Client: The target is a DUF7718 family protein from Halorussus, possibly a single domain of it: MPTFNYRYGVGSYRAKEYQIGVRAEPEVYDRESFAVVLFYTRSNGEYVEVAKIDDSEHEEGTVHFDRYYRADGANRKDFDVDVDSLFEAEDLVKDNWRRYARLYEENHEGQD

The starting nanobody is: EVQLVESGGGLVQAGGSLRLSCVASGITANIDRMAWYRQPPGNERDWVATIVGTLKSYADSVKGRFTVSRDNAKNTLYLQMNSLEPEDTATYYCWDIRRNIWGQGTLVTVSS

Predicted structure:
Amino acid sequence: MPTFNYRYGVGSYRAKEYQIGVRAEPEVYDRESFAVVLFYTRSNGEYVEVAKIDDSEHEEGTVHFDRYYRADGANRKDFDVDVDSLFEAEDLVKDNWRRYARLYEENHEGQD
Amino acid sequence: EVQLVESGGGLVQAGGSLRLSCVASGITANIDRMAWYRQPPGNERDWVATIVGTLKSYADSVKGRFTVSRDNAKNTLYLQMNSLEPEDTATYYCWDIRRNIWGQGTLVTVSS
Repeated sequence: MPTFNYRYGVGSYRAKEYQIGVRAEPEVYDRESFAVVLFYTRSNGEYVEVAKIDDSEHEEGTVHFDRYYRADGANRKDFDVDVDSLFEAEDLVKDNWRRYARLYEENHEGQD
Repeated sequence: EVQLVESGGGLVQAGGSLRLSCVASGITANIDRMAWYRQPPGNERDWVATIVGTLKSYADSVKGRFTVSRDNAKNTLYLQMNSLEPEDTATYYCWDIRRNIWGQGTLVTVSS
């Protein structure tokens, strides 16, 4: 599990405890980059990312959404996210976490 | 013009309990996204706990012993600390994440 500036639990879905983690480098209010991650930890300790918004540089743009909850999500970065700040990204994930969890389970059923 | 004031620190023997308070003044909006940090003597600030709305999380080192809570009517954030250990000795700070406001800190000393 990466180190987050802060994290918090958002709830349980199908016996998995989901959390949001926020990291920014070098720090939240003097940042060059950020990520907002929806995740859970498997019983064996494995860290599983379900969705992530971050601003790593890419040809398509800087802010992108990794929608791991889709069947092809591990191989795809979406640049359709309209967020202006770290806190807008956090709110988007927080407001939709259960939907992302449900879709993840539907598209990855039987993987853990 | 928002200010955070921590209180409730002091000297306590190992195994004891303390409740810290963080009173927010000058706020017309609720204290929705808050964290506790601590700074051991001669070290950097370490994340302790986060509360976002009713959602909570804790650093592994304090999980099960510390509880964060909020009283919106009093604009007050609390940290209940039980089963205190000498390693919990630190200055404890509350942080209003969205406003980037830190309190002045309250010192907790845990004697063995």

Consultant: The structures and binding effects here are all computed, and none of these binders has been made or measured.

Client: Numbering sequentially along each chain, would Lys56→Ser with Ile97→Asp in the nanobody disrupt binding?

Consultant: Yes, binding is predicted to weaken, and the variant has no reliable pose. Lys56, in CDR2, only grazes the target's Tyr8 and Gly9. Ile97, in CDR3, rests against the target's Tyr6 and Phe87, and its backbone hydrogen-bonds to Tyr29. A charge among those rings is the likelier problem, though the swaps aren't separated. The start remains the working design.

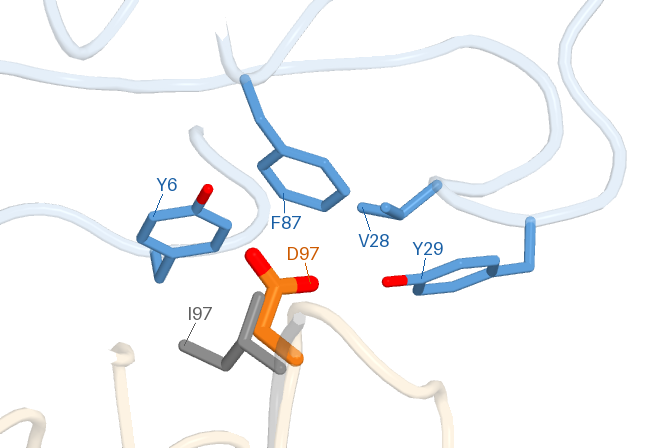
Ile97→Asp laid onto the earlier pose near target Tyr6, Tyr29 and Phe87, with the old side chain gray, the new one orange and target residues blue. Each close-up shows one of several predicted models, with close polar atoms joined by dashes; some don't hold up in repeat predictions, and the text doesn't count them.

Client: I'm thinking about Thr50→Ala. Worth it?

Consultant: Not for binding; no change is expected. Thr50, in CDR2, hydrogen-bonds to the backbone of the target's Arg7 and touches Tyr8, whereas alanine just brushes Tyr6. The binder's Tyr58 and Arg98 also lose backbone hydrogen bonds, while its Arg33 gains contact with the target's Phe87. Threonine's hydrogen bond seems dispensable, but the swap isn't kept.

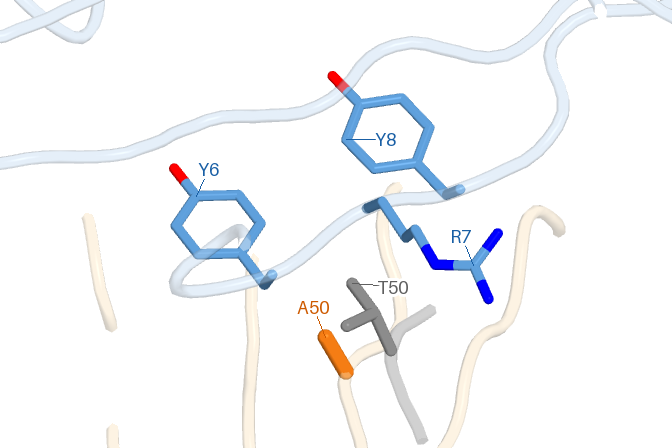
Thr50→Ala beside target Tyr6, Arg7 and Tyr8.

Client: Is the binder worse than the working design after Thr50→Asp?

Consultant: Yes, it is predicted to bind worse, with no dependable pose. Since alanine is tolerated, losing threonine's contacts probably isn't the cause. More likely, a carboxylate pressed against the target's strand gives up water without finding a suitable partner. Thr50 stays.

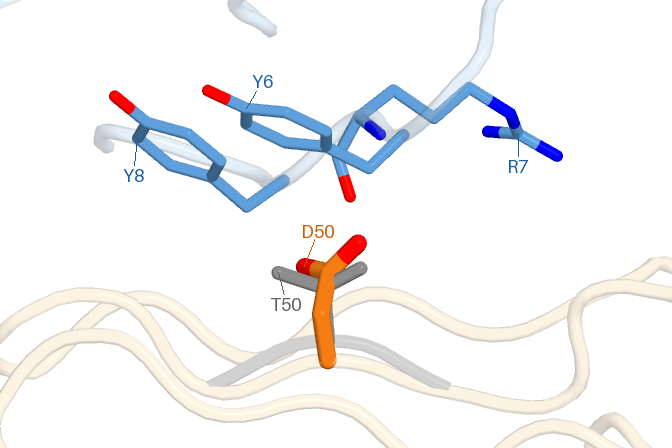
Thr50→Asp laid onto the earlier pose, with target Tyr6, Arg7 and Tyr8.

Client: What affinity change is expected for Ser57→Val with Asn100→Ile?

Consultant: A predicted decrease. Ser57, in CDR2, lies against the target's Tyr8, and Asn100, in CDR3, against its Tyr29. The new contacts can't be read because the placement is uncertain. Both replacements are nonpolar and branch close to the backbone, which may fit poorly, but either could be responsible. Neither is kept.

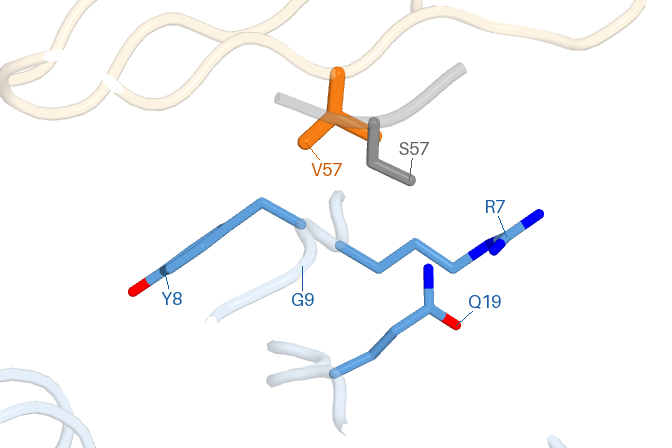
Ser57→Val near target Arg7, Tyr8 and Gln19.

Client: Does binding get worse or better with Ile97→Val?

Consultant: Most likely neither, by the predictions. Valine keeps isoleucine's contacts with the target's Tyr6 and Phe87, along with the backbone hydrogen bond to Tyr29. A slightly smaller hydrophobic side chain appears sufficient for this aromatic patch. With nothing gained, Ile97 stays.

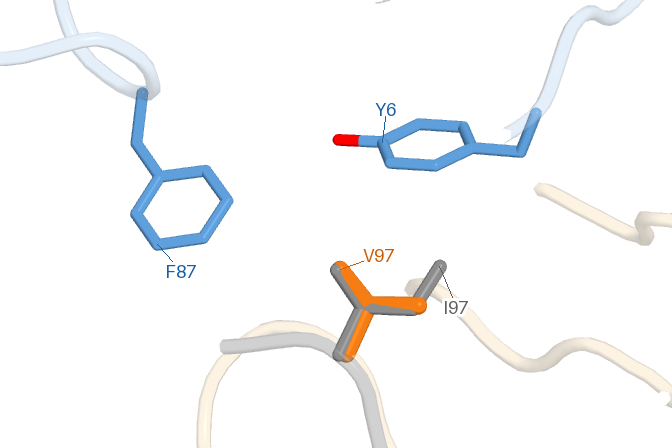
Ile97→Val against target Tyr6 and Phe87.

Client: How does Leu55→Ile with Asn100→Asp affect recognition of the target?

Consultant: Recognition is predicted to suffer, and no convincing pose emerges. Leu55, in CDR2, covers the target's Tyr8 and Val10, and isoleucine moves the side chain's branch point. Aspartate puts a charge where the neutral Asn100 meets the target's Tyr29. Either might matter, and both are dropped.

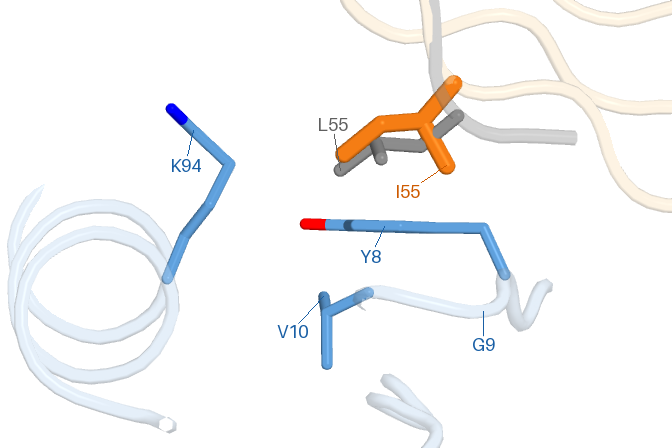
Leu55→Ile near target Tyr8, Gly9 and Val10.

Client: Would Val52→Ile disrupt binding?

Consultant: No, predicted binding looks undisturbed, though the pose is too uncertain to put much weight on that. Val52, in CDR2, touches the target's Tyr8 and Lys94. Isoleucine offers similar chemistry with an extra carbon, but I can't say whether it keeps those contacts. Val52 stays.

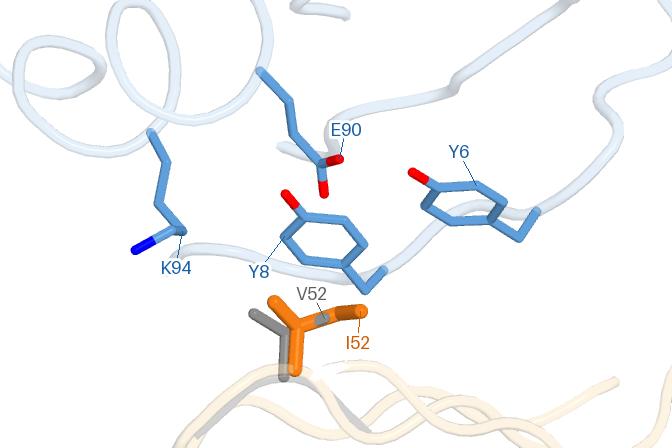
Val52→Ile near target Tyr8 and Lys94.

Client: What about Leu55→Asn? Is it worth making?

Consultant: Probably, yes. A large gain in binding is predicted. Leucine's contacts with the target's Tyr8 and Val10 give way to asparagine lying against Gly9 and hydrogen-bonding to its backbone. The binder's Ser57 also gains a hydrogen bond to the target's Arg7, and its Arg98 reaches Phe87, although its Arg33 now sits near the like-charged Lys94. The benefit may come from this wider settling of the interface as much as from asparagine itself. This becomes the working design.

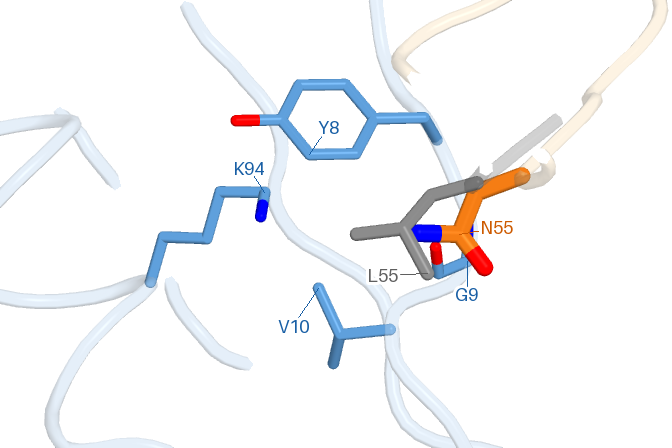
Leu55→Asn beside target Tyr8, Gly9 and Val10.

Client: Is it a worse binder after Thr50→Ser with Ser57→Lys?

Consultant: Yes, far worse in the prediction, with no trustworthy pose. In the working design Thr50 touches the target's Tyr8, while Ser57 nestles against Arg7 and Tyr8 and hydrogen-bonds to Arg7. I suspect the long, positive lysine beside that arginine, since position 50 tolerates alanine, but the pair doesn't prove it. Neither swap is kept.

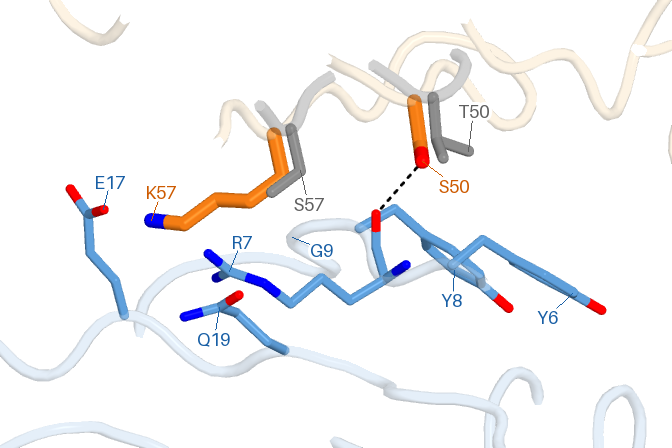
Ser57→Lys and Thr50→Ser near target Tyr6, Arg7 and Tyr8.

Client: How is affinity expected to change with Arg33→Asn and Val52→Phe?

Consultant: No change to speak of is predicted. Arg33, in CDR1, forms salt bridges with Glu90 and Asp91 on the target's helix but sits near Lys94; asparagine makes no lasting contact. Phe52 keeps valine's contact with the target's Tyr8 and adds Lys94, while the binder's Ser57 loses its hydrogen bond. Gains and losses may cancel, or those salt bridges may be worth little. The working design stands.

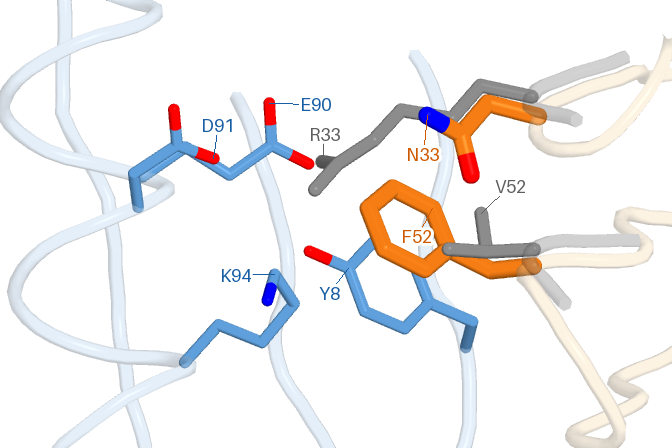
Val52→Phe and Arg33→Asn with target Tyr8, Glu90, Asp91 and Lys94.

Client: Can you tell me whether Arg98→Glu makes binding better or worse?

Consultant: Worse, the prediction says. At this CDR3 position, glutamate keeps the backbone hydrogen bond to the target's Tyr29 and the contact with Phe87, but loses the salt bridges to Glu90 and Asp91. Other contacts shift too, including the loss of the hydrogen bond between binder Ser57 and target Arg7. Reversing the charge beside an acidic patch is the likely cost, so Arg98 stays.

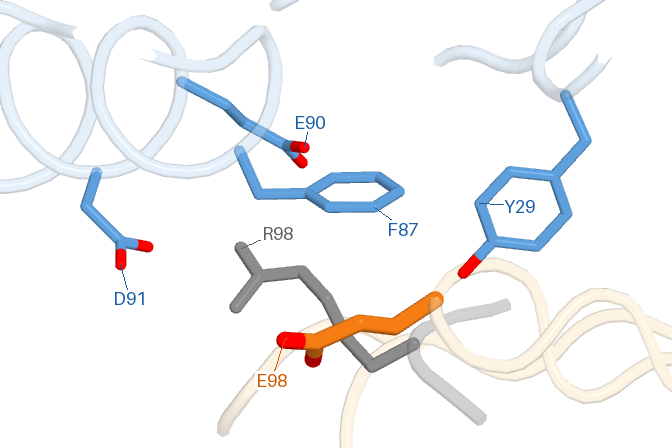
Arg98→Glu with target Tyr29, Phe87, Glu90 and Asp91.

Client: Help me understand what Val52→Ala with Ile97→Glu does to recognition.

Consultant: Predicted recognition suffers badly, leaving no credible pose. Alanine shortens a side chain that touches the target's Tyr8, and glutamate puts a charge where Ile97 meets Tyr6 and Phe87. Both variants with an acid at 97 fare poorly while valine is tolerated, suggesting a hydrophobic preference, though each acid comes with another swap. Both changes are discarded.

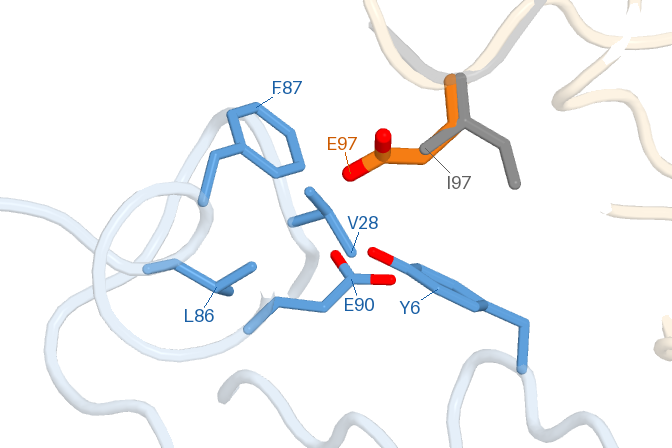
Ile97→Glu laid onto the earlier pose among target Tyr6, Phe87 and Glu90.

Client: Would Arg33→Trp disrupt binding?

Consultant: No, it is predicted to enhance binding greatly. The salt bridges to the target's Glu90 and Asp91 go, but so does the positive charge near Lys94. Tryptophan lies against Tyr8, Glu90 and Lys94, spanning strand and helix, and the binder's Lys56 gains a backbone-to-backbone hydrogen bond with the target's Gly9. Relief of repulsion and the new packing could each contribute, although removing arginine brings no net gain in the Asn33 and Phe52 pair. Trp33 joins Asn55 in the working design.

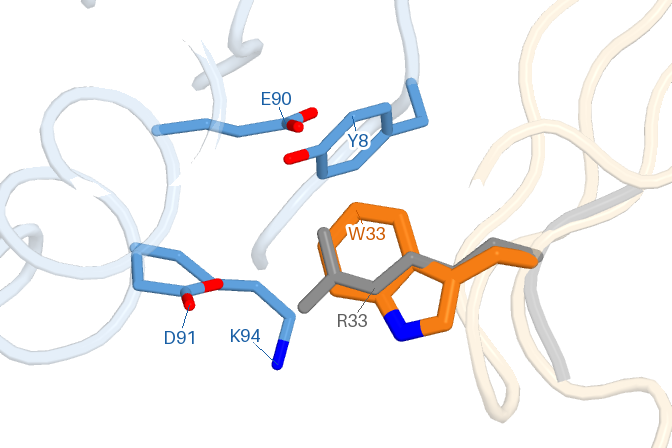
Arg33→Trp with target Tyr8, Glu90, Asp91 and Lys94.

Client: I'm considering the reverse swap Asn55→Leu. Worth it?

Consultant: Not for binding alone; no change is expected. With Trp33 present, Asn55 touches the target's Gly9 without its earlier hydrogen bond, and leucine trades that for Tyr8 and Val10. Asparagine's advantage apparently depends on its surroundings, perhaps because the binder's Lys56 now secures Gly9. The working design keeps Asn55.

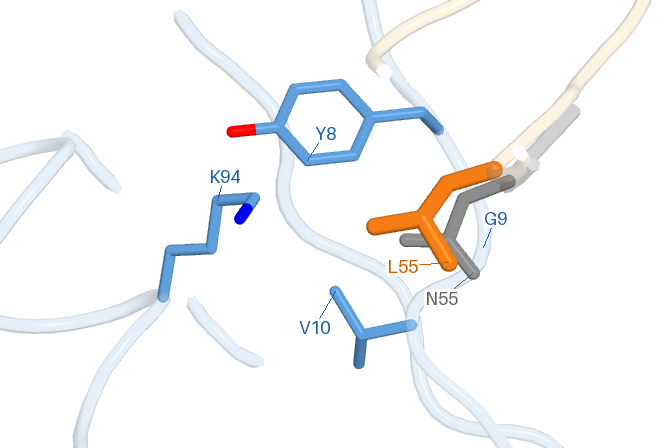
Asn55→Leu beside target Tyr8, Gly9 and Val10.

Client: Does Thr50→Lys leave a worse binder than the working design?

Consultant: Yes, it is predicted to bind much worse, and its position on the target becomes unclear. Thr50 fits against the target's Tyr8 and hydrogen-bonds to the Arg7 backbone. With alanine tolerated but both aspartate and lysine unfavorable, the site seems to need something small and uncharged. Thr50 stays.

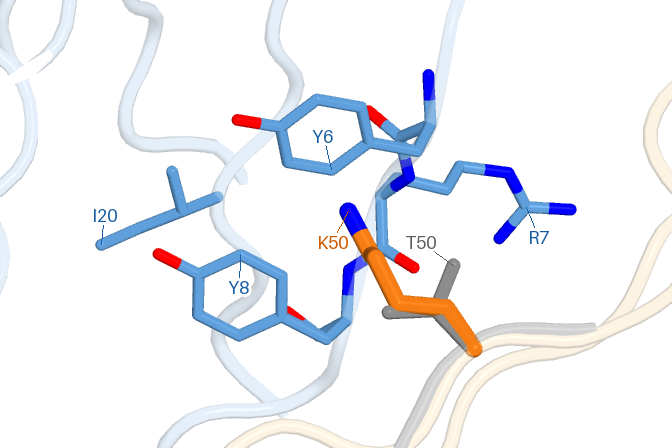
Thr50→Lys laid onto the earlier pose near target Tyr6, Arg7 and Tyr8.

Client: What is the expected affinity change for Val52→Pro with Asn55→Tyr?

Consultant: A large predicted decrease. Proline keeps contact with the target's Tyr8 but loses Lys94, while tyrosine extends from Gly9 over Val10 and Gly11. The binder's Thr50 and Lys56 lose their hydrogen bonds to the target's backbone, and its Trp95 leaves Tyr6. A rigid proline or a bulky tyrosine could be pulling CDR2 out of line with the strand. Neither is carried forward.

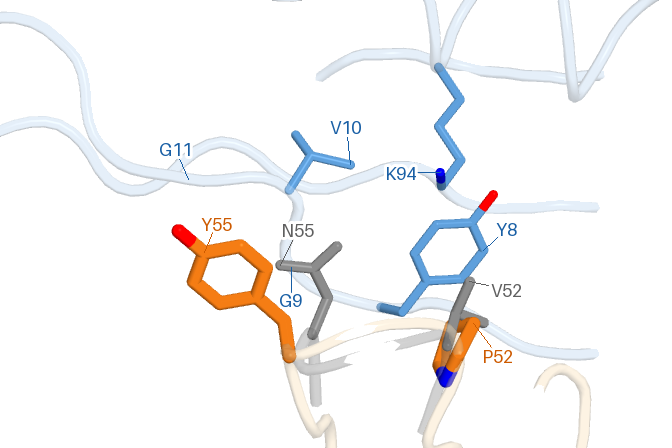
Asn55→Tyr and Val52→Pro with target Tyr8, Gly9, Val10, Gly11 and Lys94.

Client: Is binding better or worse with Trp33→Glu?

Consultant: Most likely neither, as modelled. Glutamate gives up tryptophan's packing and hydrogen-bonds to the target's Tyr6, despite sitting near the like-charged Glu90. The binder also loses the Lys56 hydrogen bond and the Trp95 contact with Tyr6, and its Arg98 comes near the target's Lys94. The contacts don't readily explain this tolerance, but a large ring at 33 looks optional. Trp33 stays.

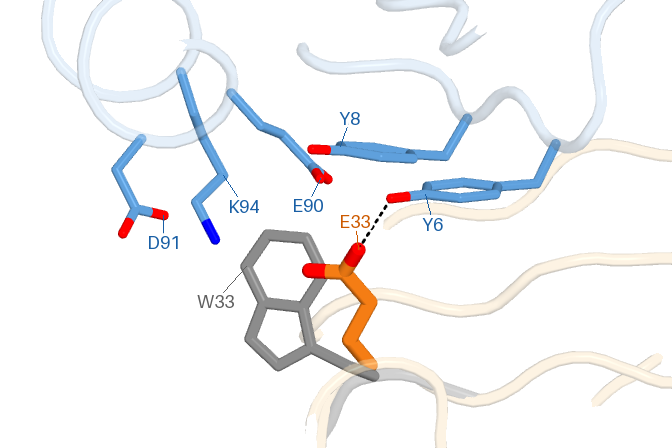
Trp33→Glu near target Tyr6, Tyr8, Glu90 and Lys94.

Client: What effect does Asn55→Leu with Ser57→Ala have on recognition?

Consultant: Recognition is predicted to improve. Leucine again exchanges the target's Gly9 for Tyr8 and Val10. Alanine gives up serine's hydrogen bonds to the target's Arg7 and Gln19 while staying snug against Arg7 and Tyr8. Because Asn55→Leu alone is neutral on this same design, the gain points to Ala57, at least alongside Leu55. Perhaps a methyl group suits this spot better than a hydroxyl that must shed water. Both swaps enter the working design.

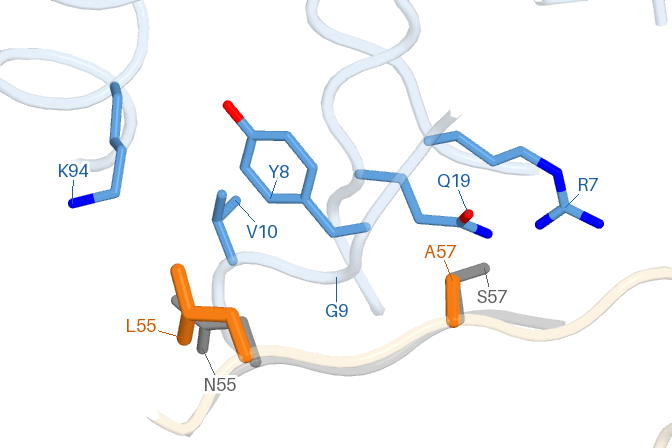
Ser57→Ala and Asn55→Leu with target Arg7, Tyr8, Val10 and Gln19.

Client: Would Trp95→Phe with Asn100→Met disrupt binding?

Consultant: Yes, severe disruption is predicted. Trp95, in CDR3, touches the target's Tyr6, Val28 and Tyr29, whereas phenylalanine holds no stable contact. Met100 keeps Tyr29 and adds Phe87, and the binder's Trp102 reaches Tyr29. However, its Ile97 and Arg98 lose their backbone hydrogen bonds to Tyr29, and its Ala57 leaves Arg7. The smaller ring may no longer support CDR3 against the target's loop, though methionine could share the blame. Neither swap is kept.

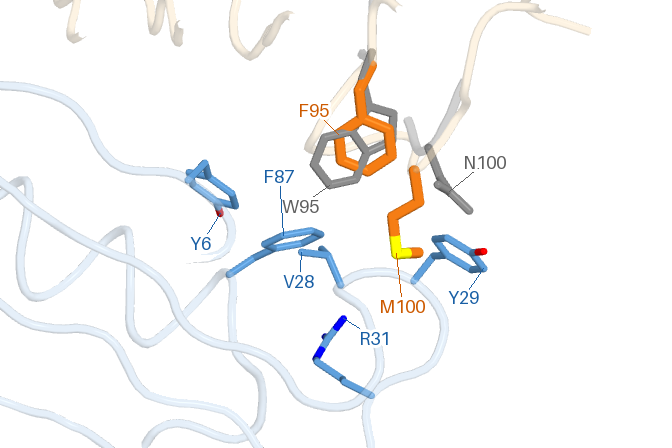
Asn100→Met and Trp95→Phe with target Tyr6, Val28, Tyr29 and Phe87.

Client: Which design comes out best overall?

Consultant: The one carrying Arg33→Trp and Ser57→Ala, with position 55 back at its original leucine. It is predicted to bind far better than the start, with a confidently modelled interface. Its sequence is: EVQLVESGGGLVQAGGSLRLSCVASGITANIDWMAWYRQPPGNERDWVATIVGTLKAYADSVKGRFTVSRDNAKNTLYLQMNSLEPEDTATYYCWDIRRNIWGQGTLVTVSS

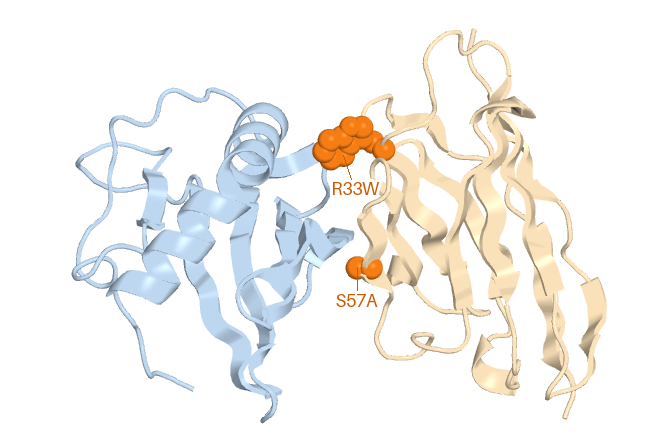
The whole final complex, with the target pale blue, the binder pale orange and the side chains that differ from the start as orange spheres.

Client: So what does this target want from a binder?

Consultant: The predictions favor a close fit along the target's strand from Asn5 to Val10. The binder's Tyr37, Thr50, Lys56 and Tyr58 supply hydrogen bonds there, Trp47 lies against the strand, and Asp60 pairs with the target's Arg7. The framework positions are never varied, so their importance is inferred from contacts. Binder positions 50 and 57 favor small, uncharged side chains, with threonine or alanine at 50 and alanine at 57. Position 52 seems to accept several hydrophobic residues, and 55 takes leucine or asparagine depending on context.

Against the target's Tyr6, Val28, Tyr29 and Phe87, the predictions favor keeping the binder's Trp95, isoleucine or valine at 97, and the CDR3 backbone hydrogen bonds to Tyr29. At the target's helix, they favor arginine at binder position 98, facing Glu90 and Asp91. At 33, nearer Lys94, they prefer tryptophan to arginine, with glutamate doing about as well as tryptophan.

The clearest things to avoid are a charge at binder position 50 and an acid at 98. Paired swaps also warn, less firmly, against acids at 97, valine or lysine at 57, proline at 52 with tyrosine at 55, a smaller ring at 95, and replacing Asn100.